The target is a metal-binding protein from Halobacteriales.

Target sequence: MRKQELLHVHGLLAQVRRFCGERLDEEIDAPGYEKLQLRPNAIHVSKQRHEAAVFALASALSGSGEEPSSSGSTETTGEIRAD

Starting antibody Fv, numbered sequentially along each chain: VH: QVQLVQSGAEVKKPGSSVKVSCKASGGSLSNYAFGWVRQAPGQGLEWVGSVLPSNGKANYARKFQGRVTITADKSSNIAYMELTSLRFEDTAVYYCARDNFEILPDYYYYGFDAVGVWGQGTTVTVSS VL: QSALTQPPSASGSPGQSVTISCTGTYNDVDDFDSASWYQQHAGKVPKLMIFEDDYRPSGVPDRFSGSKSGNTASLTVSGLQAEDEADYYCSSLNFEESATVFGGGTKLTVL

In silico complex, binder last:
């Protein structure tokens, strides 16, 4: 994938997260993405780091987040996208 | 602040193997890629390969593929490079290096973005 | 051969500015991405001076600056001092080849 295409995918997923959060009246948690502190318009940052951001956003949006070993299936509420 | 301390100089014969260690102190190996950059006498810097200690995945420069193994032990905070079938051309200073950026646990790592932390170097001399 | 080409030497007088170039020779210009620069004094370990094309790590003097346009990265050393005499290497991660690449190095002499 060319870098500009990767940047567009990153930007699109960031906008999807914002849009869905506004429509659901709650923020979609993406702590892996937030840890990277990487904006879609950071054109000087490597493709490797932008790809990591894309995967982190995709994971947060799909609900396949960071707690796969959690037994708390009943603690997973409609306000939180937990795995 | 993280510091990388490497094992001592090695003198080896052609066809043998060398294993160089690199211990991180003042910080953990976890969530950073570690690897090796070498420099032959009077020559430039050359990337050998790297490993992500969190999942054990390694990546090697094409010219070393098949005769280099890079590993890390998270519990001891030590990374290792083993180079086999040594040649005279492998005579160099081998630097342990850490990538500047933290990597997510489930992400692929392709190589160093930028090397922010360097070991002191290990001289490997291959002679008969 | 290195896929990043640097001039083998550069020089300047104290107080002047010197620019060292780094040009990618990849088949795809997209493969020279996010340049880094290292300084190495004789007998010493390399030090990161610039990464992300133009970002200066904490502790690096602001007379060191980086830029990148198309397939060429540049390191500029302004207000040249005797202590700036060293070897300078550019580097990049070639994402498609899964390989970190260094330039051949530039020996900077302060006259």
């Amino acid at each position: 994938m060319r870098k500009q295409e990767l940047l567009h995918v990153h930007g699109l997923l960031a906008q999807v997260r914002r849009f869905c959060g506004e429509r659901l009246d709650e923020e979609i948690d993406a702590p892996g993405y937030e840890k990277l502190q990487l904006r879609p318009n950071a054109i000087h940052v490597s493709k490797q780091r932008h790809e990591a951001a894309v995967f982190a956003l995709a994971s947060a949006l799909s609900g396949s987040g960071e707690e796969p070993s959690s037994s708390g299936s009943t603690e997973t509420t409609g306000e939180i996208r937990a795995d | 602040q993280v510091q990388l301390v490497q094992s001592g100089a090695e003198v080896k014969k052609p066809g043998s193997s060398v294993k160089v260690s690199c211990k991180a102190s003042g910080g953990s190996l976890s969530n950073y890629a570690f690897g090796w950059v070498r420099q032959a006498p009077g020559q430039g810097l050359e990337w050998v390969g790297s490993v992500l200690p969190s999942n054990g995945k390694a990546n090697y420069a094409r010219k070393f593929q098949g005769r280099v193994t890079i590993t890390a032990d998270k519990s001891s905070n030590i990374a290792y490079m083993e180079l086999t079938s040594l040649r005279f051309e492998d005579t160099a200073v081998y630097y342990c290096a850490r990538d500047n950026f933290e990597i997510l646990p489930d992400y692929y790592y392709y190589g160093f973005d930028a090397v922010g932390v360097w070991g002191q170097g290990t001289t490997v001399t291959v002679s008969s | 051969q290195s896929a990043l080409t640097q001039p083998p030497s550069a020089s300047g007088s104290p107080g002047q500015s010197v620019t060292i170039s780094c040009t990618g020779t990849y088949n795809d210009v997209d493969d020279f991405d996010s340049a880094s620069w290292y300084q190495q004094h004789a007998g010493k370990v390399p030090k990161l001076m610039i990464f992300e094309d133009d970002y200066r790590p904490s502790g690096v003097p602001d007379r060191f600056s980086g830029s990148k346009s198309g397939n060429t990265a540049s390191l500029t050393v302004s207000g040249l001092q005797a202590e700036d005499e060293a070897d300078y290497y550019c580097s990049s991660l070639n994402f498609e080849e899964s390989a970190t690449v260094f330039g051949g190095g530039t020996k900077l002499t302060v006259l």

None of these binders was made or tested, so every structure and every effect on binding is a prediction.

## Light-chain Ser34→Val

In the prediction, light-chain Ser34→Val appeared to impair binding severely. The serine, in CDR-L1, had donated a hydrogen bond to the backbone of target His44 and rested against target Ser46. With valine, no reliable binding pose emerged. Valine is branched and has no hydroxyl, so lost bonding, crowding or both may have been responsible.

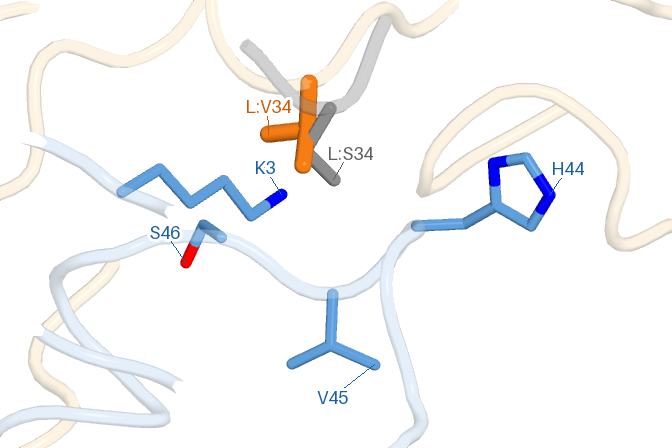
Light-chain Ser34→Val laid onto the earlier pose, with the old side chain gray, the new one orange, and target Lys3, His44, Val45 and Ser46 blue. Here and below, any dashes link polar atoms that lie close in one sampled model; a bond that most other predictions lack is treated as absent in the text.

## Heavy-chain Asp99→Lys

Carrying heavy-chain Asp99→Lys, the binder was predicted to bind far less well than the best design so far. This CDR-H3 aspartate had made no lasting contact with the target, so lost contacts do not explain why the variant could not be placed with confidence. The charge reversal may have disturbed the loop or repelled nearby target Arg49.

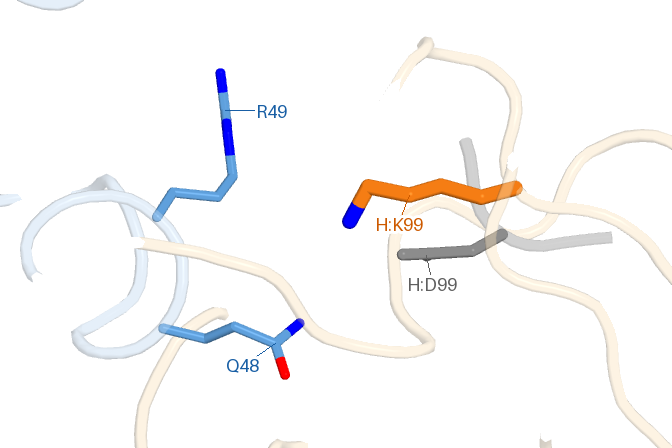
Heavy-chain Asp99→Lys on the earlier pose, with target Gln48 and Arg49.

## Light-chain Ser34→Asp

What light-chain Ser34→Asp produced was much weaker predicted binding, with no dependable pose. Aspartate is polar, but its charged carboxylate cannot donate a hydrogen bond as the serine hydroxyl can. Polarity alone was evidently not enough beside the backbone of target His44.

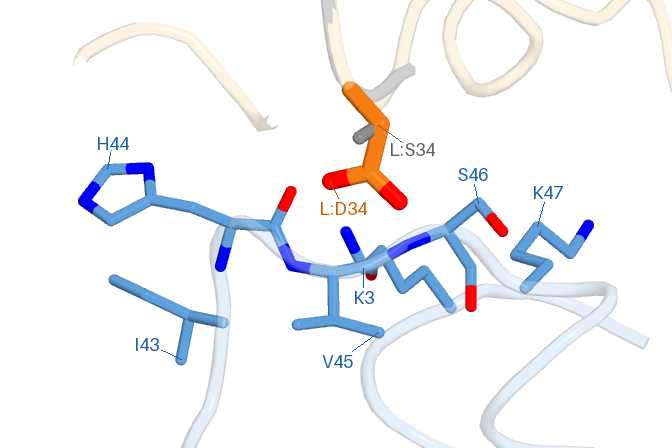
Light-chain Ser34→Asp on the earlier pose, with target Lys3 and the stretch from Ile43 to Lys47.

## Heavy-chain Tyr109→Thr

Heavy-chain Tyr109→Thr greatly weakened predicted binding. The CDR-H3 tyrosine had lain against target Gln48, a residue contacted by both antibody chains, and the variant found no convincing fit. Threonine keeps a hydroxyl but lacks the reach and flat face of the ring, which probably helped enclose the glutamine.

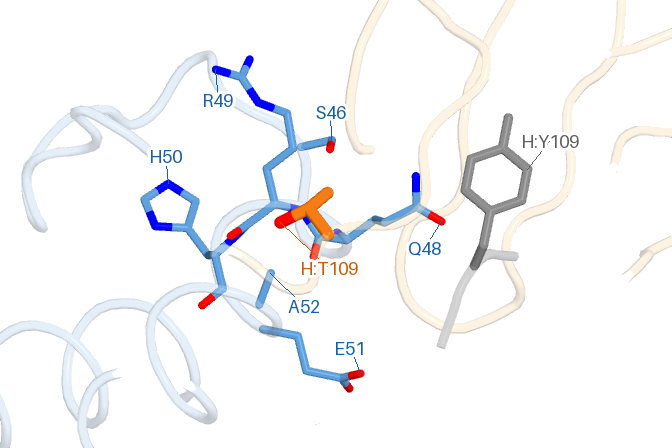
Heavy-chain Tyr109→Thr on the earlier pose, with target Ser46 and the stretch from Gln48 to Ala52.

## Heavy-chain Glu102→Asp

Heavy-chain Glu102→Asp appeared to reduce modelled binding sharply. The CDR-H3 glutamate had packed against target Lys35 and formed a salt bridge with it, whereas the variant's position on the target was uncertain. Aspartate has the same charge but one methylene fewer, which suggests that the pairing depended on reach as well as charge.

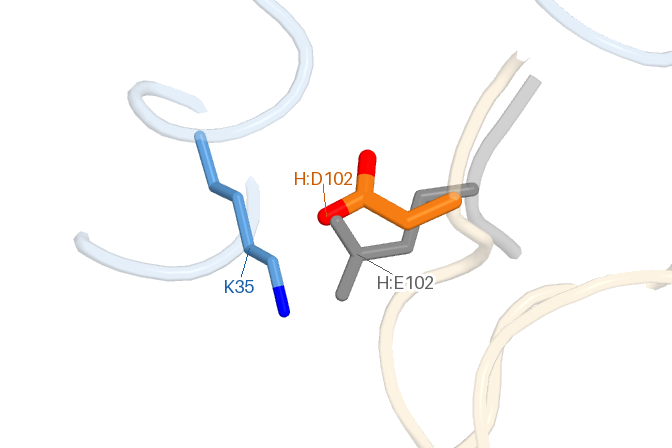
Heavy-chain Glu102→Asp on the earlier pose, with target Lys35.

## Heavy-chain Tyr107→Asp

With heavy-chain Tyr107→Asp, predicted binding fell far below that of the best design so far. This CDR-H3 tyrosine had covered target Glu51, Ala52 and Phe55, and hydrogen-bonded to Glu51 and the backbone of target Gln48. The variant gave no trustworthy pose. A short, acidic side chain is a poor match for that helical surface, as it offers little nonpolar area and may repel Glu51.

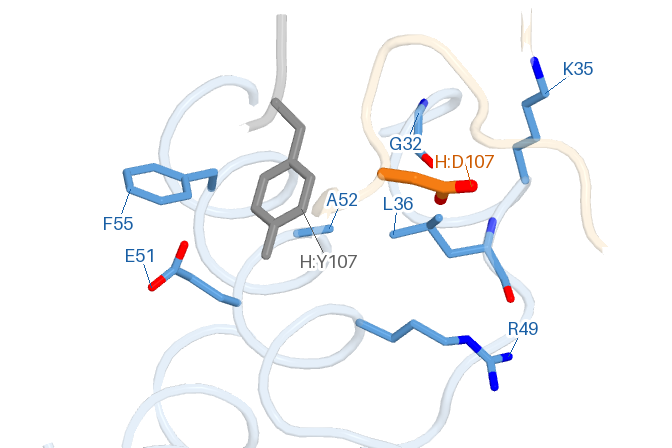
Heavy-chain Tyr107→Asp on the earlier pose, with target residues including Glu51, Ala52 and Phe55.

## Heavy-chain Phe101→Gly

The computed result of heavy-chain Phe101→Gly was much weaker binding. The phenylalanine, in CDR-H3, had packed against target Arg49, and without it no clear binding arrangement was found. Aromatic rings are good partners for arginine's flat, charged end. Glycine removed that surface and may also have made the loop too flexible.

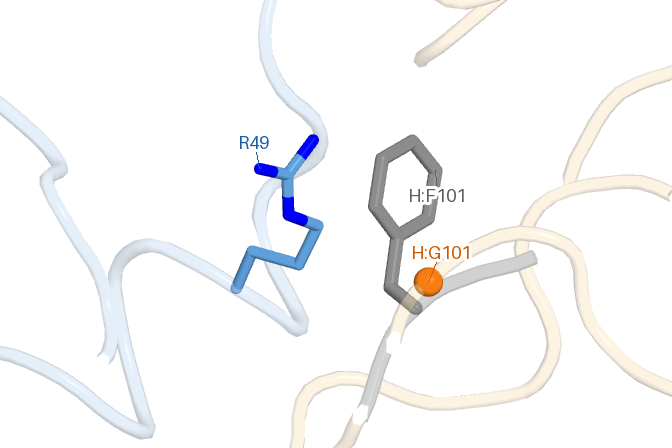
Heavy-chain Phe101→Gly on the earlier pose, with target Arg49.

## Light-chain Asp53→Phe

Light-chain Asp53→Phe weakened predicted binding by a wide margin. The aspartate, in CDR-L2, had both touched and hydrogen-bonded to target His44. Phenylalanine can in principle stack on histidine, but no credible complex resulted here. The larger ring probably could not make up for the lost polar contact.

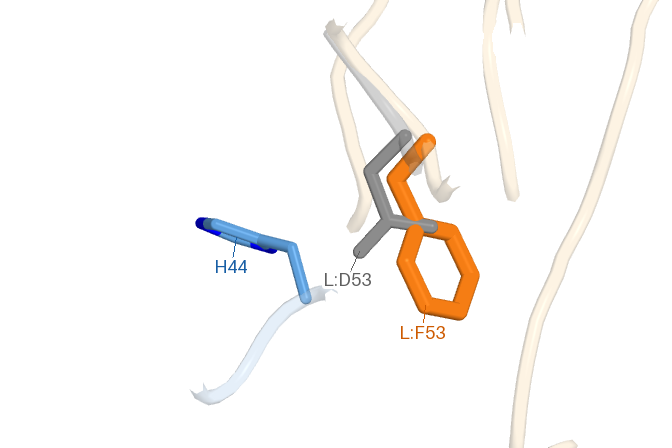
Light-chain Asp53→Phe on the earlier pose, with target His44.

## Light-chain Ser34→Ile

Light-chain Ser34→Ile appeared to impair predicted binding heavily, leaving the pose unresolved. Like valine, isoleucine is branched and nonpolar. Its extra carbon might have added packing against target Ser46, but it had no means of replacing the hydrogen bond to the target's His44 backbone.

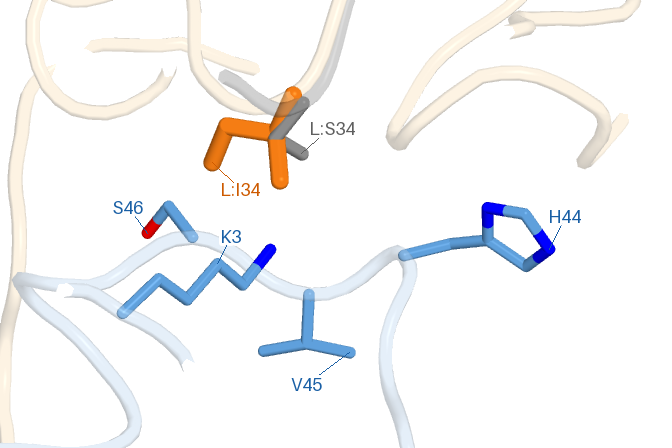
Light-chain Ser34→Ile on the earlier pose, with target Lys3, His44, Val45 and Ser46.

## Light-chain Ser34→Ala

Carrying light-chain Ser34→Ala, the binder was expected to bind much more weakly than the best design so far, and it had no reliable pose. Alanine is serine without the hydroxyl, so crowding could hardly be blamed. The simplest reading of all the replacements tried here was that the hydrogen bond to the backbone of target His44 mattered in itself.

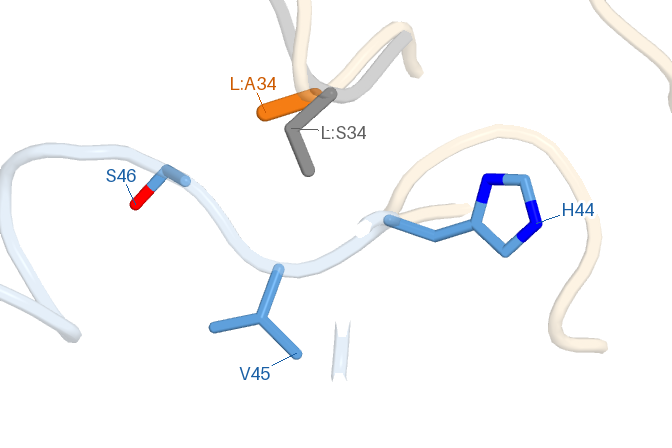
Light-chain Ser34→Ala on the earlier pose, with target His44, Val45 and Ser46.

## Light-chain Asp53→Gln

What light-chain Asp53→Gln brought was a large drop in predicted binding, without a well-defined complex. Glutamine can form hydrogen bonds, but it is neutral and longer than the aspartate that had engaged target His44. Taken with the phenylalanine variant, this suggested a need for short reach, negative charge or both.

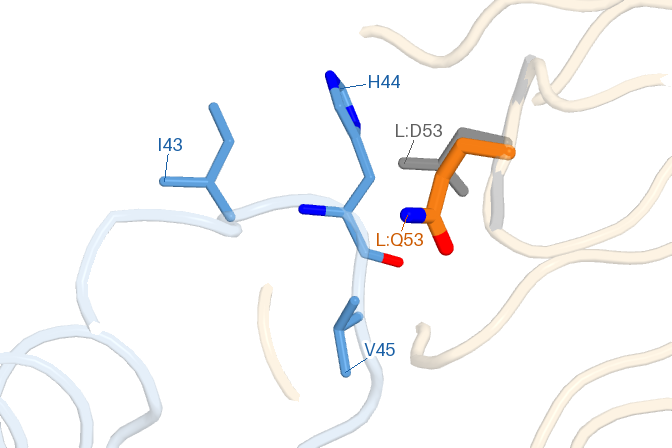
Light-chain Asp53→Gln on the earlier pose, with target Ile43, His44 and Val45.

## Light-chain Asp33→Trp

Light-chain Asp33→Trp severely weakened modelled binding. The CDR-L1 aspartate had formed a salt bridge with target Lys3, hydrogen-bonded to the backbone of target Lys47, and packed against Lys3 and target Ser46. The variant could not be confidently positioned. A bulky, neutral indole was unlikely to replace a small carboxylate that linked two separate segments of the target.

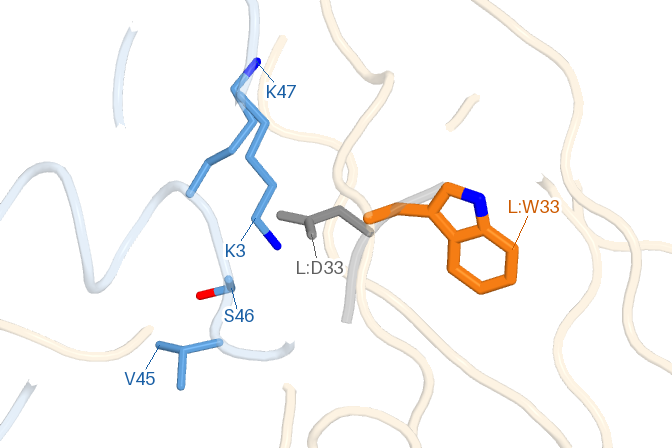
Light-chain Asp33→Trp on the earlier pose, with target Lys3, Val45, Ser46 and Lys47.

## Light-chain Asp54→Glu

In the model, light-chain Asp54→Glu appeared to impair binding greatly, and no dependable pose remained. This CDR-L2 aspartate had only grazed target His44, and the edit preserved its charge. The contacts do not account for so large an effect, although the longer side chain may have unsettled the loop carrying light-chain Glu52 and Asp53.

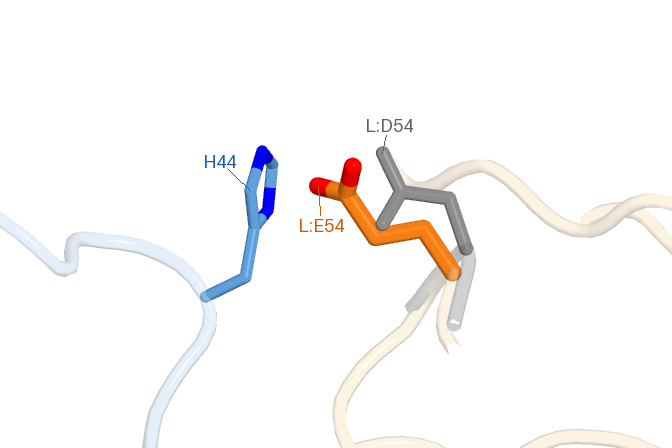
Light-chain Asp54→Glu on the earlier pose, with target His44.

## Light-chain Phe95→Trp

Carrying light-chain Phe95→Trp, the binder was predicted to bind better than the best design so far, and the edit was carried forward. The CDR-L3 phenylalanine had packed against target Lys47, Gln48 and Glu51, whereas the tryptophan packed against Lys47 alone. The gain was therefore not explained by wider contact. The broader indole may have made a better surface for the lysine's long, positively charged side chain.

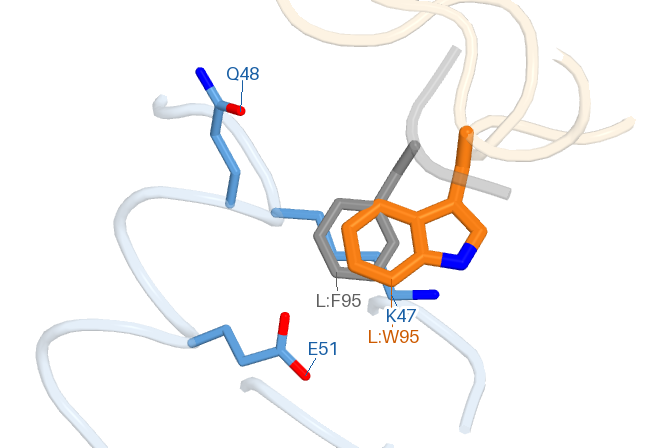
Light-chain Phe95→Trp, with target Lys47, Gln48 and Glu51.

## Heavy-chain Glu102→Trp

What heavy-chain Glu102→Trp produced was far weaker predicted binding than that of the best design so far, which now contained light-chain Trp95. The glutamate's salt bridge to target Lys35 was no longer possible, and no convincing pose took its place. Aspartate had offered charge without length, and tryptophan offered size without charge, so the position seemed to need a carboxylate at the right distance.

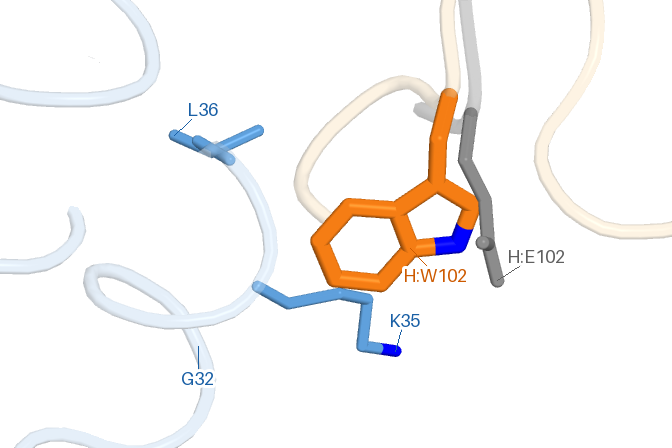
Heavy-chain Glu102→Trp on the earlier pose, with target Gly32, Lys35 and Leu36.

## Light-chain Ser34→Leu

Light-chain Ser34→Leu greatly weakened computed binding. The antibody adopted a different pose, in which the leucine packed against target Lys3 and Lys47 in place of the serine's contacts with target His44 and Ser46. That new packing evidently did not compensate. Like every other replacement at this position, leucine lacked the hydroxyl that appeared to secure the original arrangement.

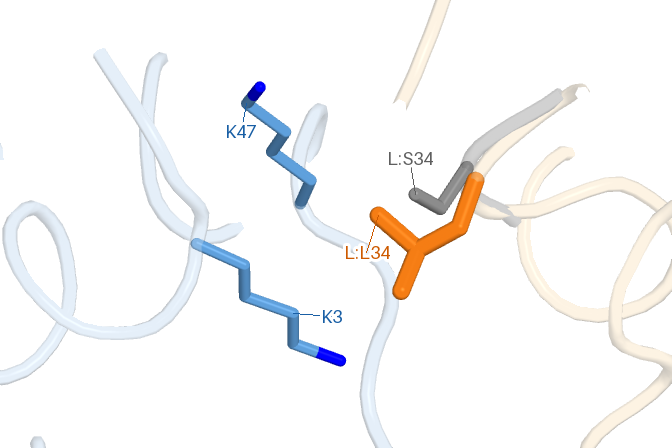
Light-chain Ser34→Leu, with the old binder laid onto the new pose, beside target Lys3 and Lys47.

## Light-chain Leu93→Gln

Light-chain Leu93→Gln appeared to cut predicted binding sharply. The leucine, in CDR-L3, had packed against target Gln48, and the variant settled into no reliable pose. Although two glutamines can hydrogen-bond, this position seemed better served by a nonpolar wall than by a flexible amide needing partners of its own.

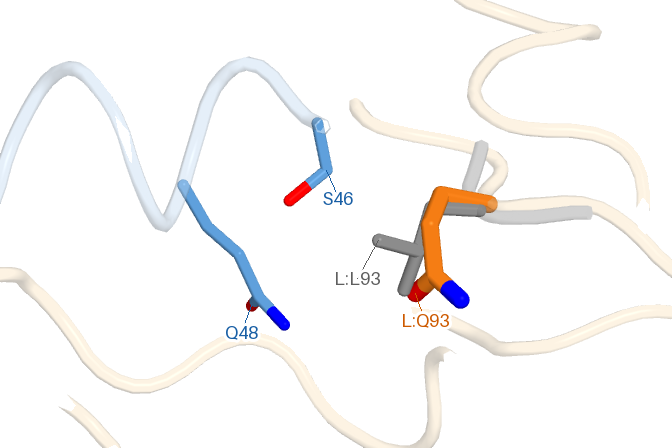
Light-chain Leu93→Gln on the earlier pose, with target Ser46 and Gln48.

## Heavy-chain Tyr110→Arg

With heavy-chain Tyr110→Arg, predicted binding improved on the best design so far, and the edit was kept. The CDR-H3 tyrosine had hydrogen-bonded to target Gln48 through its backbone. Arginine preserved that bond and added a salt bridge to target Glu51, a pairing suited to its length and positive charge.

The pose also shifted. Heavy-chain Tyr108 came to rest on target Phe55, while light-chain Trp95 gained packing against target Met1 and a hydrogen bond to Glu51. Heavy-chain Tyr107 lost its packing and hydrogen bond with Glu51, and heavy-chain Leu104 lost contact with target Ala52. The salt bridge probably contributed to the gain, but its share cannot be separated from this rearrangement.

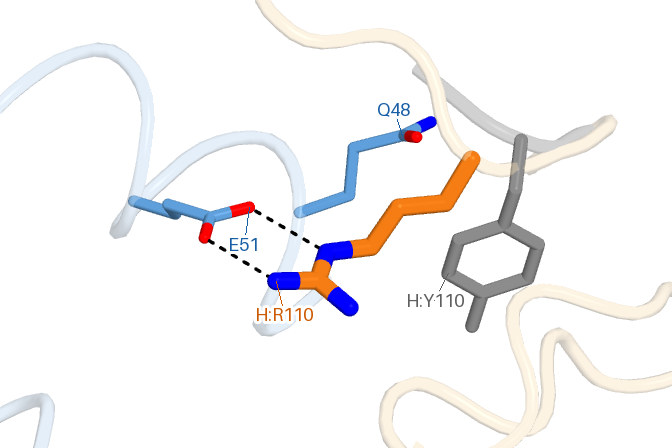
Heavy-chain Tyr110→Arg, with target Gln48 and Glu51.

## The final design and what the target favors

The best design overall combined light-chain Phe95→Trp with heavy-chain Tyr110→Arg. It was predicted to bind far better than the starting antibody, with moderate confidence in the modelled interface.

Final sequence: VH: QVQLVQSGAEVKKPGSSVKVSCKASGGSLSNYAFGWVRQAPGQGLEWVGSVLPSNGKANYARKFQGRVTITADKSSNIAYMELTSLRFEDTAVYYCARDNFEILPDYYYRGFDAVGVWGQGTTVTVSS VL: QSALTQPPSASGSPGQSVTISCTGTYNDVDDFDSASWYQQHAGKVPKLMIFEDDYRPSGVPDRFSGSKSGNTASLTVSGLQAEDEADYYCSSLNWEESATVFGGGTKLTVL

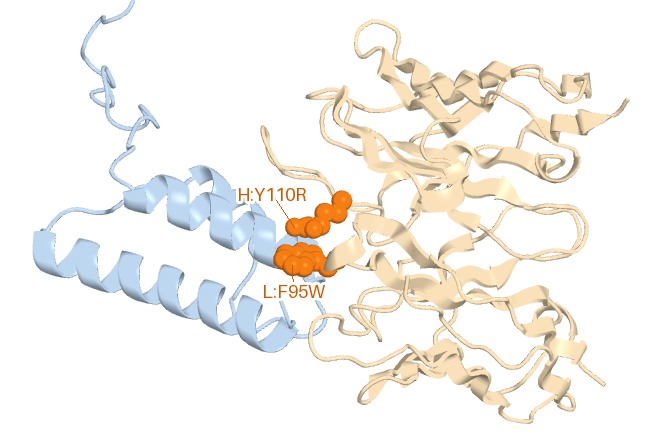
The whole final complex, with the target pale blue, the binder pale orange and the side chains that differ from the start as orange spheres.

The predictions favor a close polar fit along the target's His44–Ser46 loop, with a small hydroxyl at light-chain 34 and aspartate at light-chain 53. They also favor acidic partners for the target's basic residues: light-chain Asp33 for Lys3 and heavy-chain Glu102 for Lys35. In the final model, light-chain Asp31 also paired with target Arg2 and Lys47, and light-chain Glu52 with target Arg49, though neither position was edited. Target Glu51 calls for the opposite charge, supplied by heavy-chain Arg110.

Target Gln48 is best kept enclosed by heavy-chain Tyr109 and light-chain Leu93, with hydrogen bonds from heavy-chain Asp113 and the backbones of heavy-chain Arg110 and Gly111. Aromatic side chains are favored at heavy-chain 101 against target Arg49, at heavy-chain 107 against target Ala52, and at light-chain 95, where tryptophan was preferred beside target Lys47 and Glu51.

The predictions argue against removing the hydroxyl of light-chain Ser34, trading the contacting carboxylates for neutral bulk, shrinking the CDR-H3 aromatics to small residues, or making light-chain 93 polar. Even edits that preserved charge, at heavy-chain 102 and light-chain 54, were heavily disfavored, and heavy-chain Asp99 showed that a residue with no steady target contact is not necessarily free to change.